# Mutations of a minibinder against a bacterial hemerythrin-like protein

The starting design is a 65-residue minibinder that lays its first and third helices against a bacterial hemerythrin-like domain-containing protein.

Target sequence: MLFVWDDSYRTGVEEIDHDHKGLVNLINDLYEAMQDGSGGALLLPIFSALKHYTEDHFAKEERYMIECEAPDQSKHFQEHKRMAETLADLESRHRHGEAAISLQTLTFLRDWLKNHICVVDQAMAAKIKNQTERQDA

Starting design: SEEEEVRRMAEELFREVIEELRRNGGNGKEEIVARALKRAERRTRSRAVRRMLALYARFLLMILQ

Binder helix 1 follows the target surface from Ala41 past Pro45 to His52. Helix 3 covers a largely hydrophobic patch that includes target Leu26, Leu42 and Ile46. Binder Tyr56 hydrogen-bonds to the backbone of target Pro45, and binder Arg58 forms a salt bridge with target Asp29.

All structures and outcomes here are computed, and none comes from an assay. Each mutant is made from the best design so far and compared with it.

## 1. F14I, M52F, Y56K

This mutant is predicted to bind far more weakly. It has no reliable modelled pose, so the cause is uncertain. Lys56 may be a poor substitute for a tyrosine lying against nonpolar target Leu42, Pro45 and Ile46.

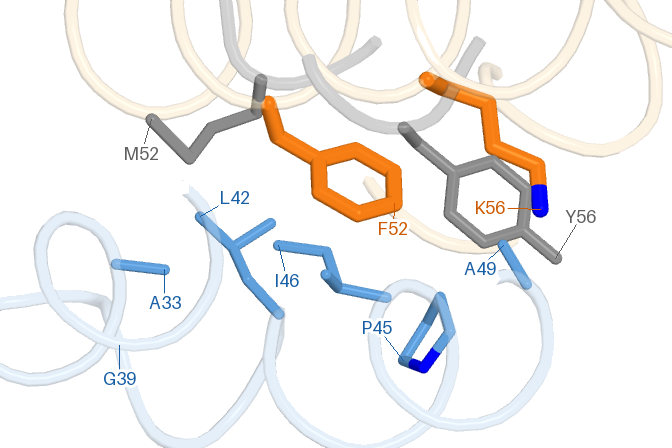
Y56K and M52F near target Ala33, Leu42, Pro45 and Ile46, with old side chains gray, new ones orange and target residues blue. Each close-up shows one of several predicted models, with close polar atoms joined by dashes; some don't hold up in repeat predictions, and the text doesn't count them.

## 2. M52Y, F59H, M62F

Predicted affinity after these mutations turns out much lower, and the binder cannot be placed with confidence. Polar histidine may suit target Ile46 and Leu50 less well than Phe59 does, while rigid rings may not fit where the flexible methionines sit.

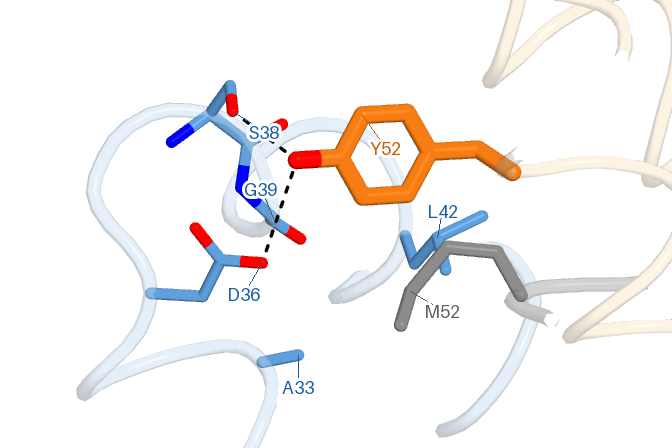
M52Y near target Ala33, Asp36 and Leu42.

## 3. E11L, Y56F, F59A

The prediction for this mutant is reduced affinity. Its pose is uncertain, but Phe56 lacks the hydroxyl for hydrogen bonding to target Pro45, and Ala59 gives up a ring that touches target Ile46 and Leu50. Either loss could contribute.

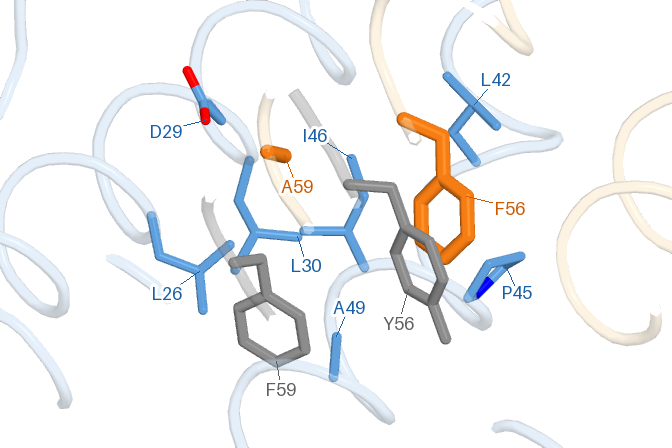
Y56F and F59A near target Leu26, Pro45 and Ile46.

## 4. R15E

Mutant R15E is predicted to be affinity-enhancing and becomes the best design so far. Neither arginine nor glutamate touches the target consistently at this helix 1 position. The contacts do not explain the gain, though the charge reversal could act at a distance.

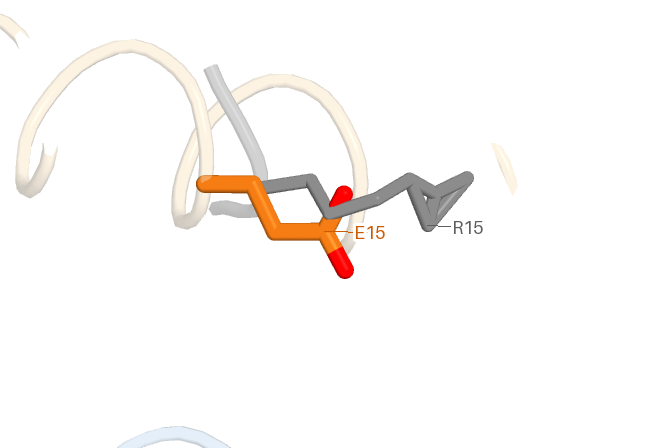
R15E, with no target residue close enough to be drawn.

## 5. R7E

Computed affinity following R7E is lower. Binder Arg7 lies against target Leu44 and Pro45, whereas the shorter glutamate keeps only Leu44. With the neighboring residues unchanged, the lost coverage of Pro45 may account for the decline.

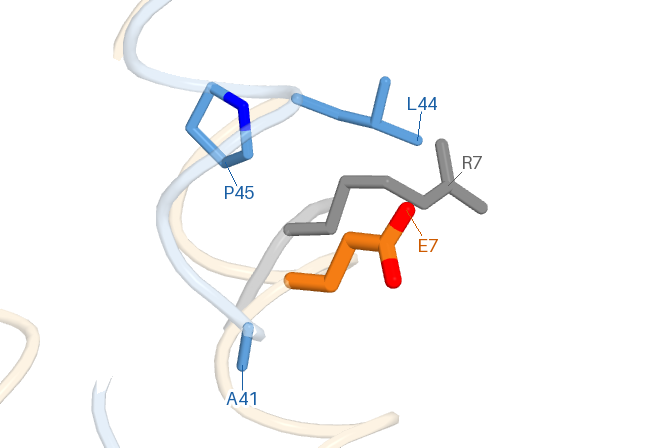
R7E near target Ala41, Leu44 and Pro45.

## 6. A10L

For A10L, the prediction is a large loss of affinity. Binder Ala10 sits directly against target Pro45, and the leucine mutant yields no dependable pose. The larger side chain may not be accommodated among these particular neighbors.

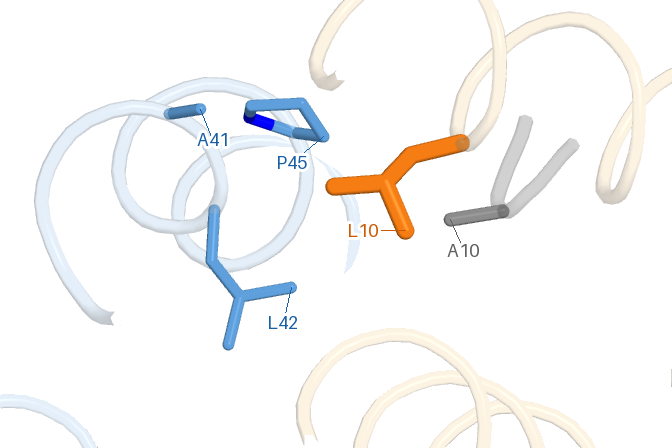
A10L near target Ala41, Leu42 and Pro45.

## 7. V6I, F14G, M52Y, M62V

This mutant is modelled as strongly affinity-lowering, with no settled pose. Gly14 removes the ring that meets target Ala49 and His52 and may loosen helix 1. The other mutations also alter interface residues, so their effects cannot be separated.

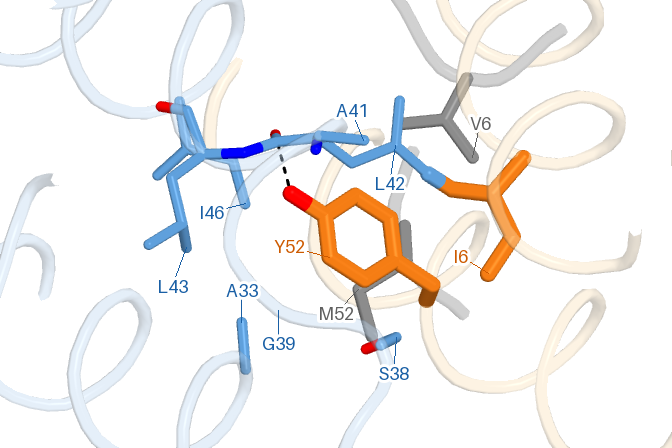
M52Y and V6I near target Ala33, Ala41 and Leu42.

## 8. I18V, Y56F, R58Q, M62V

Predicted affinity falls sharply with these mutations, and the pose is unresolved. The mutant lacks both the hydroxyl that bonds to target Pro45 and the charge that pairs with target Asp29. It also shortens side chains facing target His52 and Leu26.

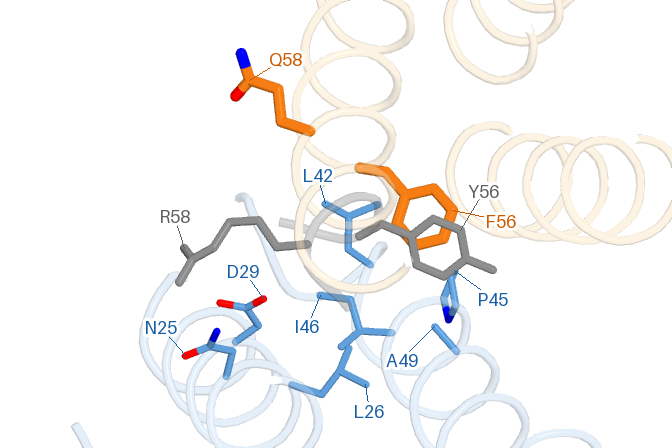
Y56F and R58Q near target Leu26, Asp29 and Pro45.

## 9. F14Y

The computed effect of F14Y is reduced affinity. Tyrosine still meets target Ala49 and His52, but binder Ile18 loses His52, Ile63 loses Ala49, and Tyr56 loses its hydrogen bond. New helix 3 contacts with target Trp112 and Leu113 apparently do not compensate. The added hydroxyl may disturb how the binder sits.

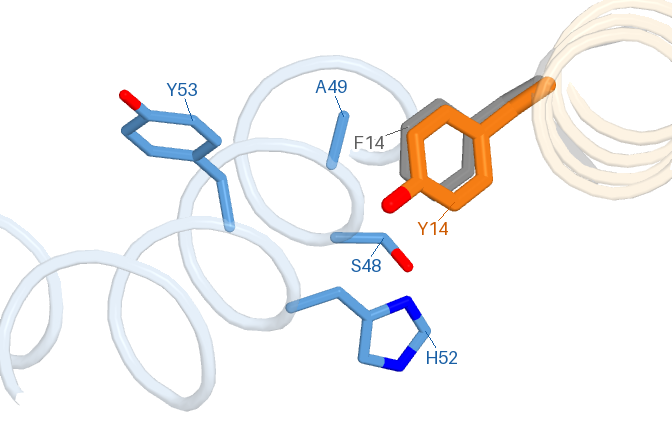
F14Y near target Ser48, Ala49 and His52.

## 10. R7E, A10L, E11M, F59L

This mutant is predicted to bind far more tightly and becomes the best design so far, retaining R15E. Binder Leu10 spans target Ala41, Leu42 and Pro45. Met11 lies across target Leu44, Pro45 and Ser48, where glutamate only grazes Pro45. Glu7 meets target Ala41 and Leu44, while Leu59 keeps target Leu26 and Ile46 but loses Leu50.

Binder Glu3 gains a hydrogen bond to the backbone of target Ala41, and Glu15 now forms a salt bridge with target Arg95, although a few contacts elsewhere lapse. R7E and A10L are each unfavorable alone, so the gain appears to depend on the combination. Met11 may supply the coverage of Pro45 that Glu7 gives up.

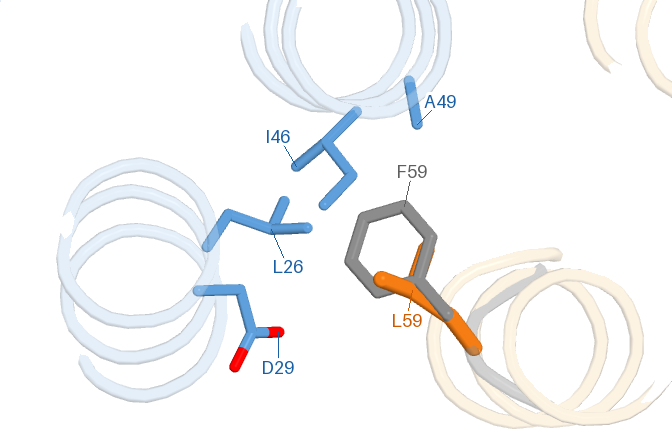
F59L near target Leu26 and Ile46, with the old binder laid onto the new pose.

## 11. M11L, Y56F, L59A

Modelled affinity after these mutations is lower. Binder Leu11 does not reach target Ser48, Phe56 loses target Leu42 and the hydrogen bond, and Ala59 loses target Leu26 and Ile46. The salt bridge to target Arg95 also disappears. Thinner packing along both helices probably contributes.

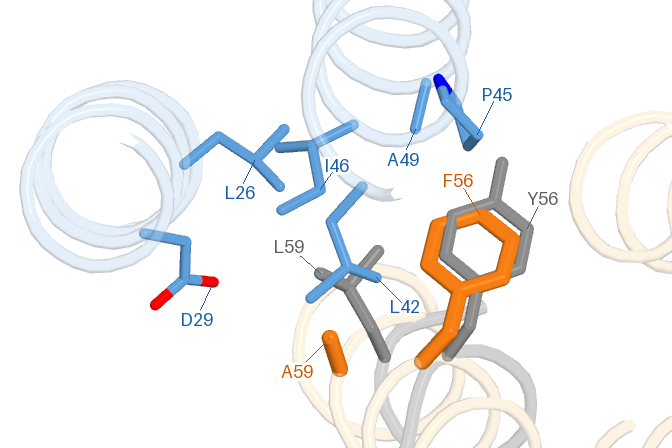
Y56F and L59A near target Leu26, Leu42, Pro45 and Ile46.

## 12. E3F, L10I, I63L

The prediction here is much weaker binding, without a trustworthy pose. Phe3 replaces the residue that hydrogen-bonds to target Ala41. The other mutations stay hydrophobic but move a branch point, which could spoil the fit against target Pro45 or Tyr53.

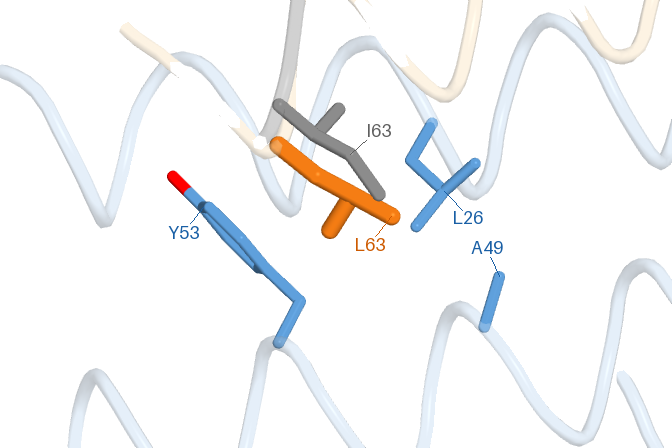
I63L near target Leu26, Ala49 and Tyr53.

## 13. L55G, L60E, L64I

This mutant is computed to be strongly affinity-lowering. These binder positions touch the target faintly or not at all, before and after, so contacts do not explain the loss. Glycine within helix 3, or a charge in place of Leu60, may destabilize the binder itself.

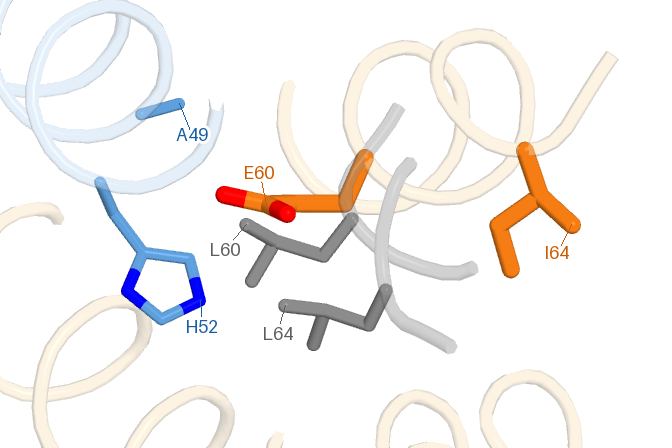
L60E and L64I near target Ala49 and His52.

## 14. M11K, F14L, Y56S

Expected affinity following these mutations is far lower, and no pose is well supported. Lys11 brings a charge to the surface around target Leu44 and Pro45. Leu14 and Ser56 both remove aromatic rings from the interface, plausibly leaving it underfilled.

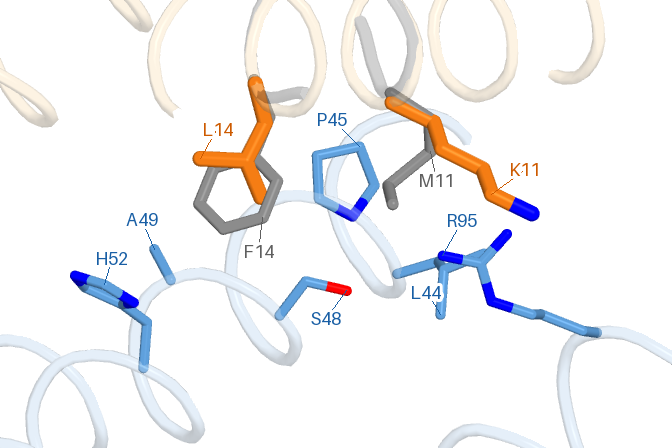
M11K and F14L near target Leu44, Pro45, Ser48 and Ala49, with the mutant laid onto the earlier design's pose.

## 15. F14L

For F14L alone, the predicted loss of affinity is large. Leucine keeps target Ser48 but loses Ala49, and binder Leu59 loses target Leu26. Together with F14Y, this suggests that the site prefers an aromatic ring without a polar tip.

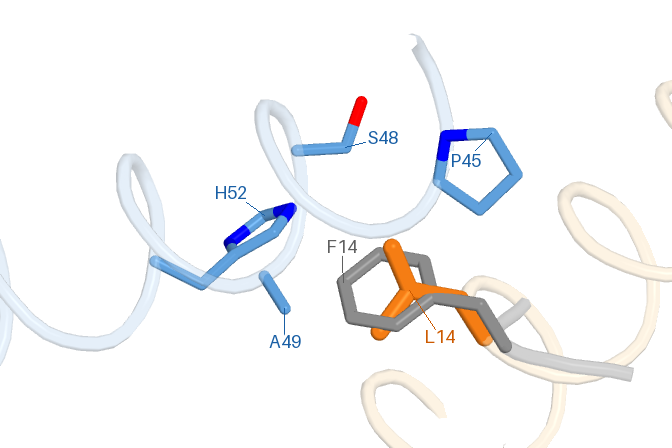
F14L near target Ser48, Ala49 and His52.

## 16. L10A

Mutant L10A is predicted to bind much more weakly. Alanine retains only target Pro45, the pose shifts, and binder Glu3 loses target Gly40 and Ala41, including its hydrogen bond. Some earlier contacts return, such as binder Val6 with target Leu42. Leucine, unfavorable when introduced alone, appears to anchor helix 1 in this background.

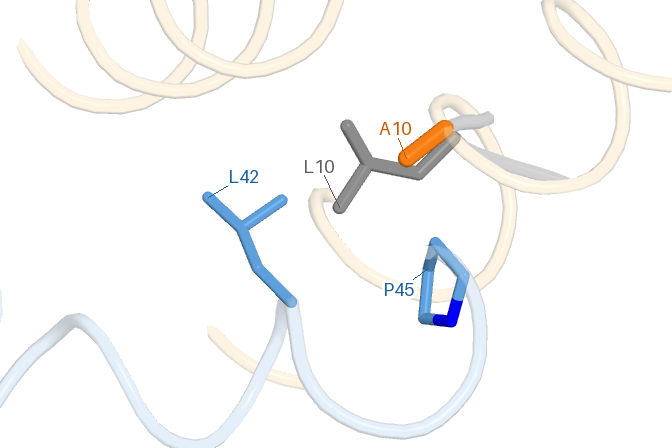
L10A near target Leu42 and Pro45, with the old binder laid onto the new pose.

## 17. E7R, L10Q, Y56F, Q65N

Computed affinity drops steeply with these mutations, and the binder's placement is uncertain. Polar Gln10 seems ill suited to target Ala41, Leu42 and Pro45, although the accompanying mutations prevent a firm attribution.

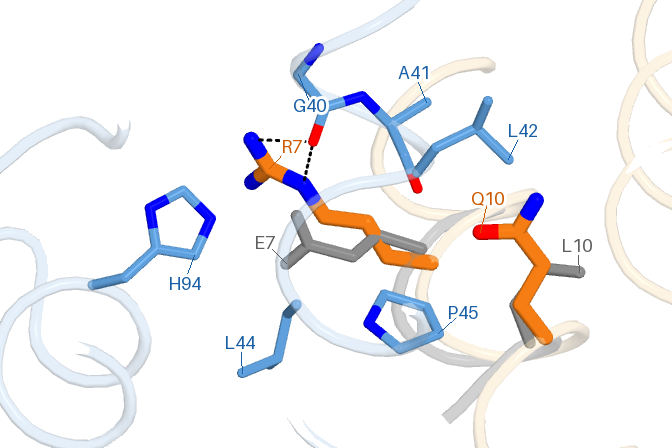
E7R and L10Q near target Ala41, Leu42, Leu44 and Pro45.

## 18. V6T, L10T, M11I, F14Y

The modelled result is far weaker binding, again with no reliable pose. The threonines make helix 1 more polar where it faces target Ala41 and Pro45, and such beta-branched residues favor helices less than leucine does. F14Y is also unfavorable alone in an earlier background.

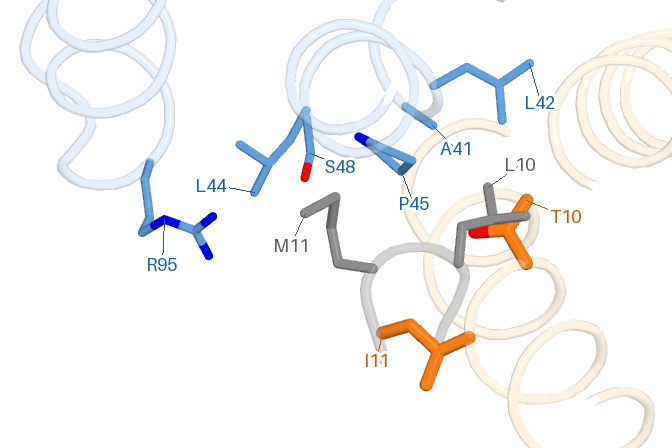
L10T and M11I near target Leu42, Leu44, Pro45 and Ser48.

## 19. E41M, L55W, Y56F

This mutant is predicted to be affinity-enhancing and becomes the best design so far. Binder Trp55 reaches target Asp29, Leu42 and Ile46, where leucine has no consistent contact. Phe56 keeps only target Pro45, without the hydrogen bond, and Leu59 loses target Ile46. The large indole may take over the surface they vacate. Binder position 41, in helix 2, has no steady contact before or after, and no single mutation can be credited.

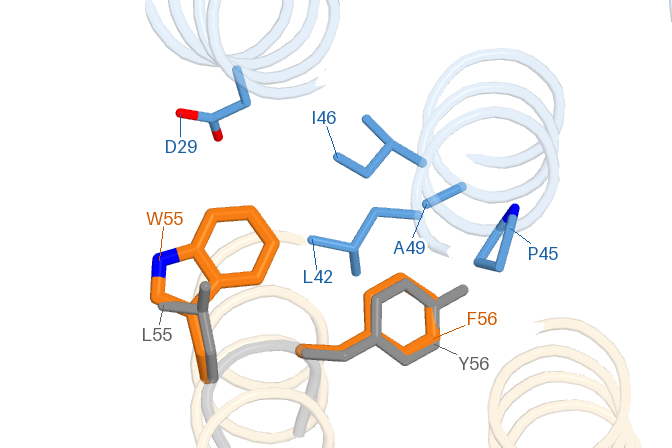
Y56F and L55W near target Asp29, Leu42, Pro45 and Ile46.

## Final design and target preferences

Mutant 19 is the best design overall, carrying R7E, A10L, E11M, R15E, E41M, L55W, Y56F and F59L. It has a confidently modelled interface and is predicted to bind far better than the start.

Final design: SEEEEVERMLMELFEEVIEELRRNGGNGKEEIVARALKRAMRRTRSRAVRRMLAWFARLLLMILQ

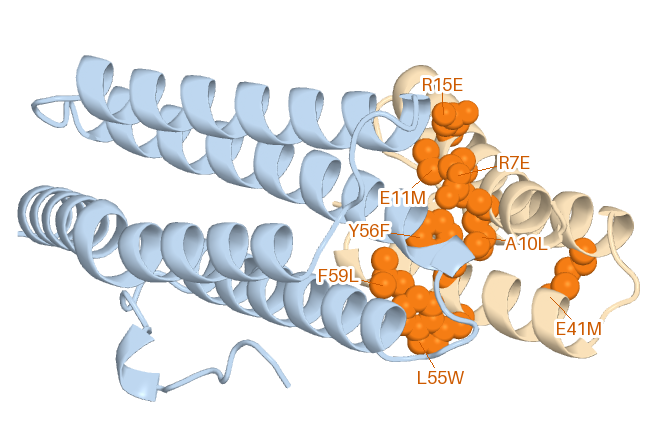
The final complex, with the target pale blue, the binder pale orange and side chains that differ from the start as orange spheres.

The predictions favor broad nonpolar coverage of the target from Ala41 to Ala49, centered on Pro45. On binder helix 1, Leu10 and Met11 provide this, but leucine is favorable only alongside the mutations that accompany it. Position 14 favors phenylalanine against target Ser48, Ala49 and His52, since both tyrosine and leucine fare worse. Glutamate is preferred to arginine at position 15, where it can pair with target Arg95.

On helix 3, the favored arrangement puts Trp55 over target Leu42 and Ile46, Phe56 against Pro45, Leu59 against Leu26, and Ile63 against Leu26, Ala49 and Tyr53. The Tyr56 hydrogen bond appears dispensable in this combination, although the other mutants containing Y56F all fare worse.

The predictions argue against shrinking Phe14 or an established Leu10. With less certainty, because these mutations come in groups, they also disfavor glycine within the helices, alanine at position 59, and polar or charged replacements at positions 10, 11, 56 and 59.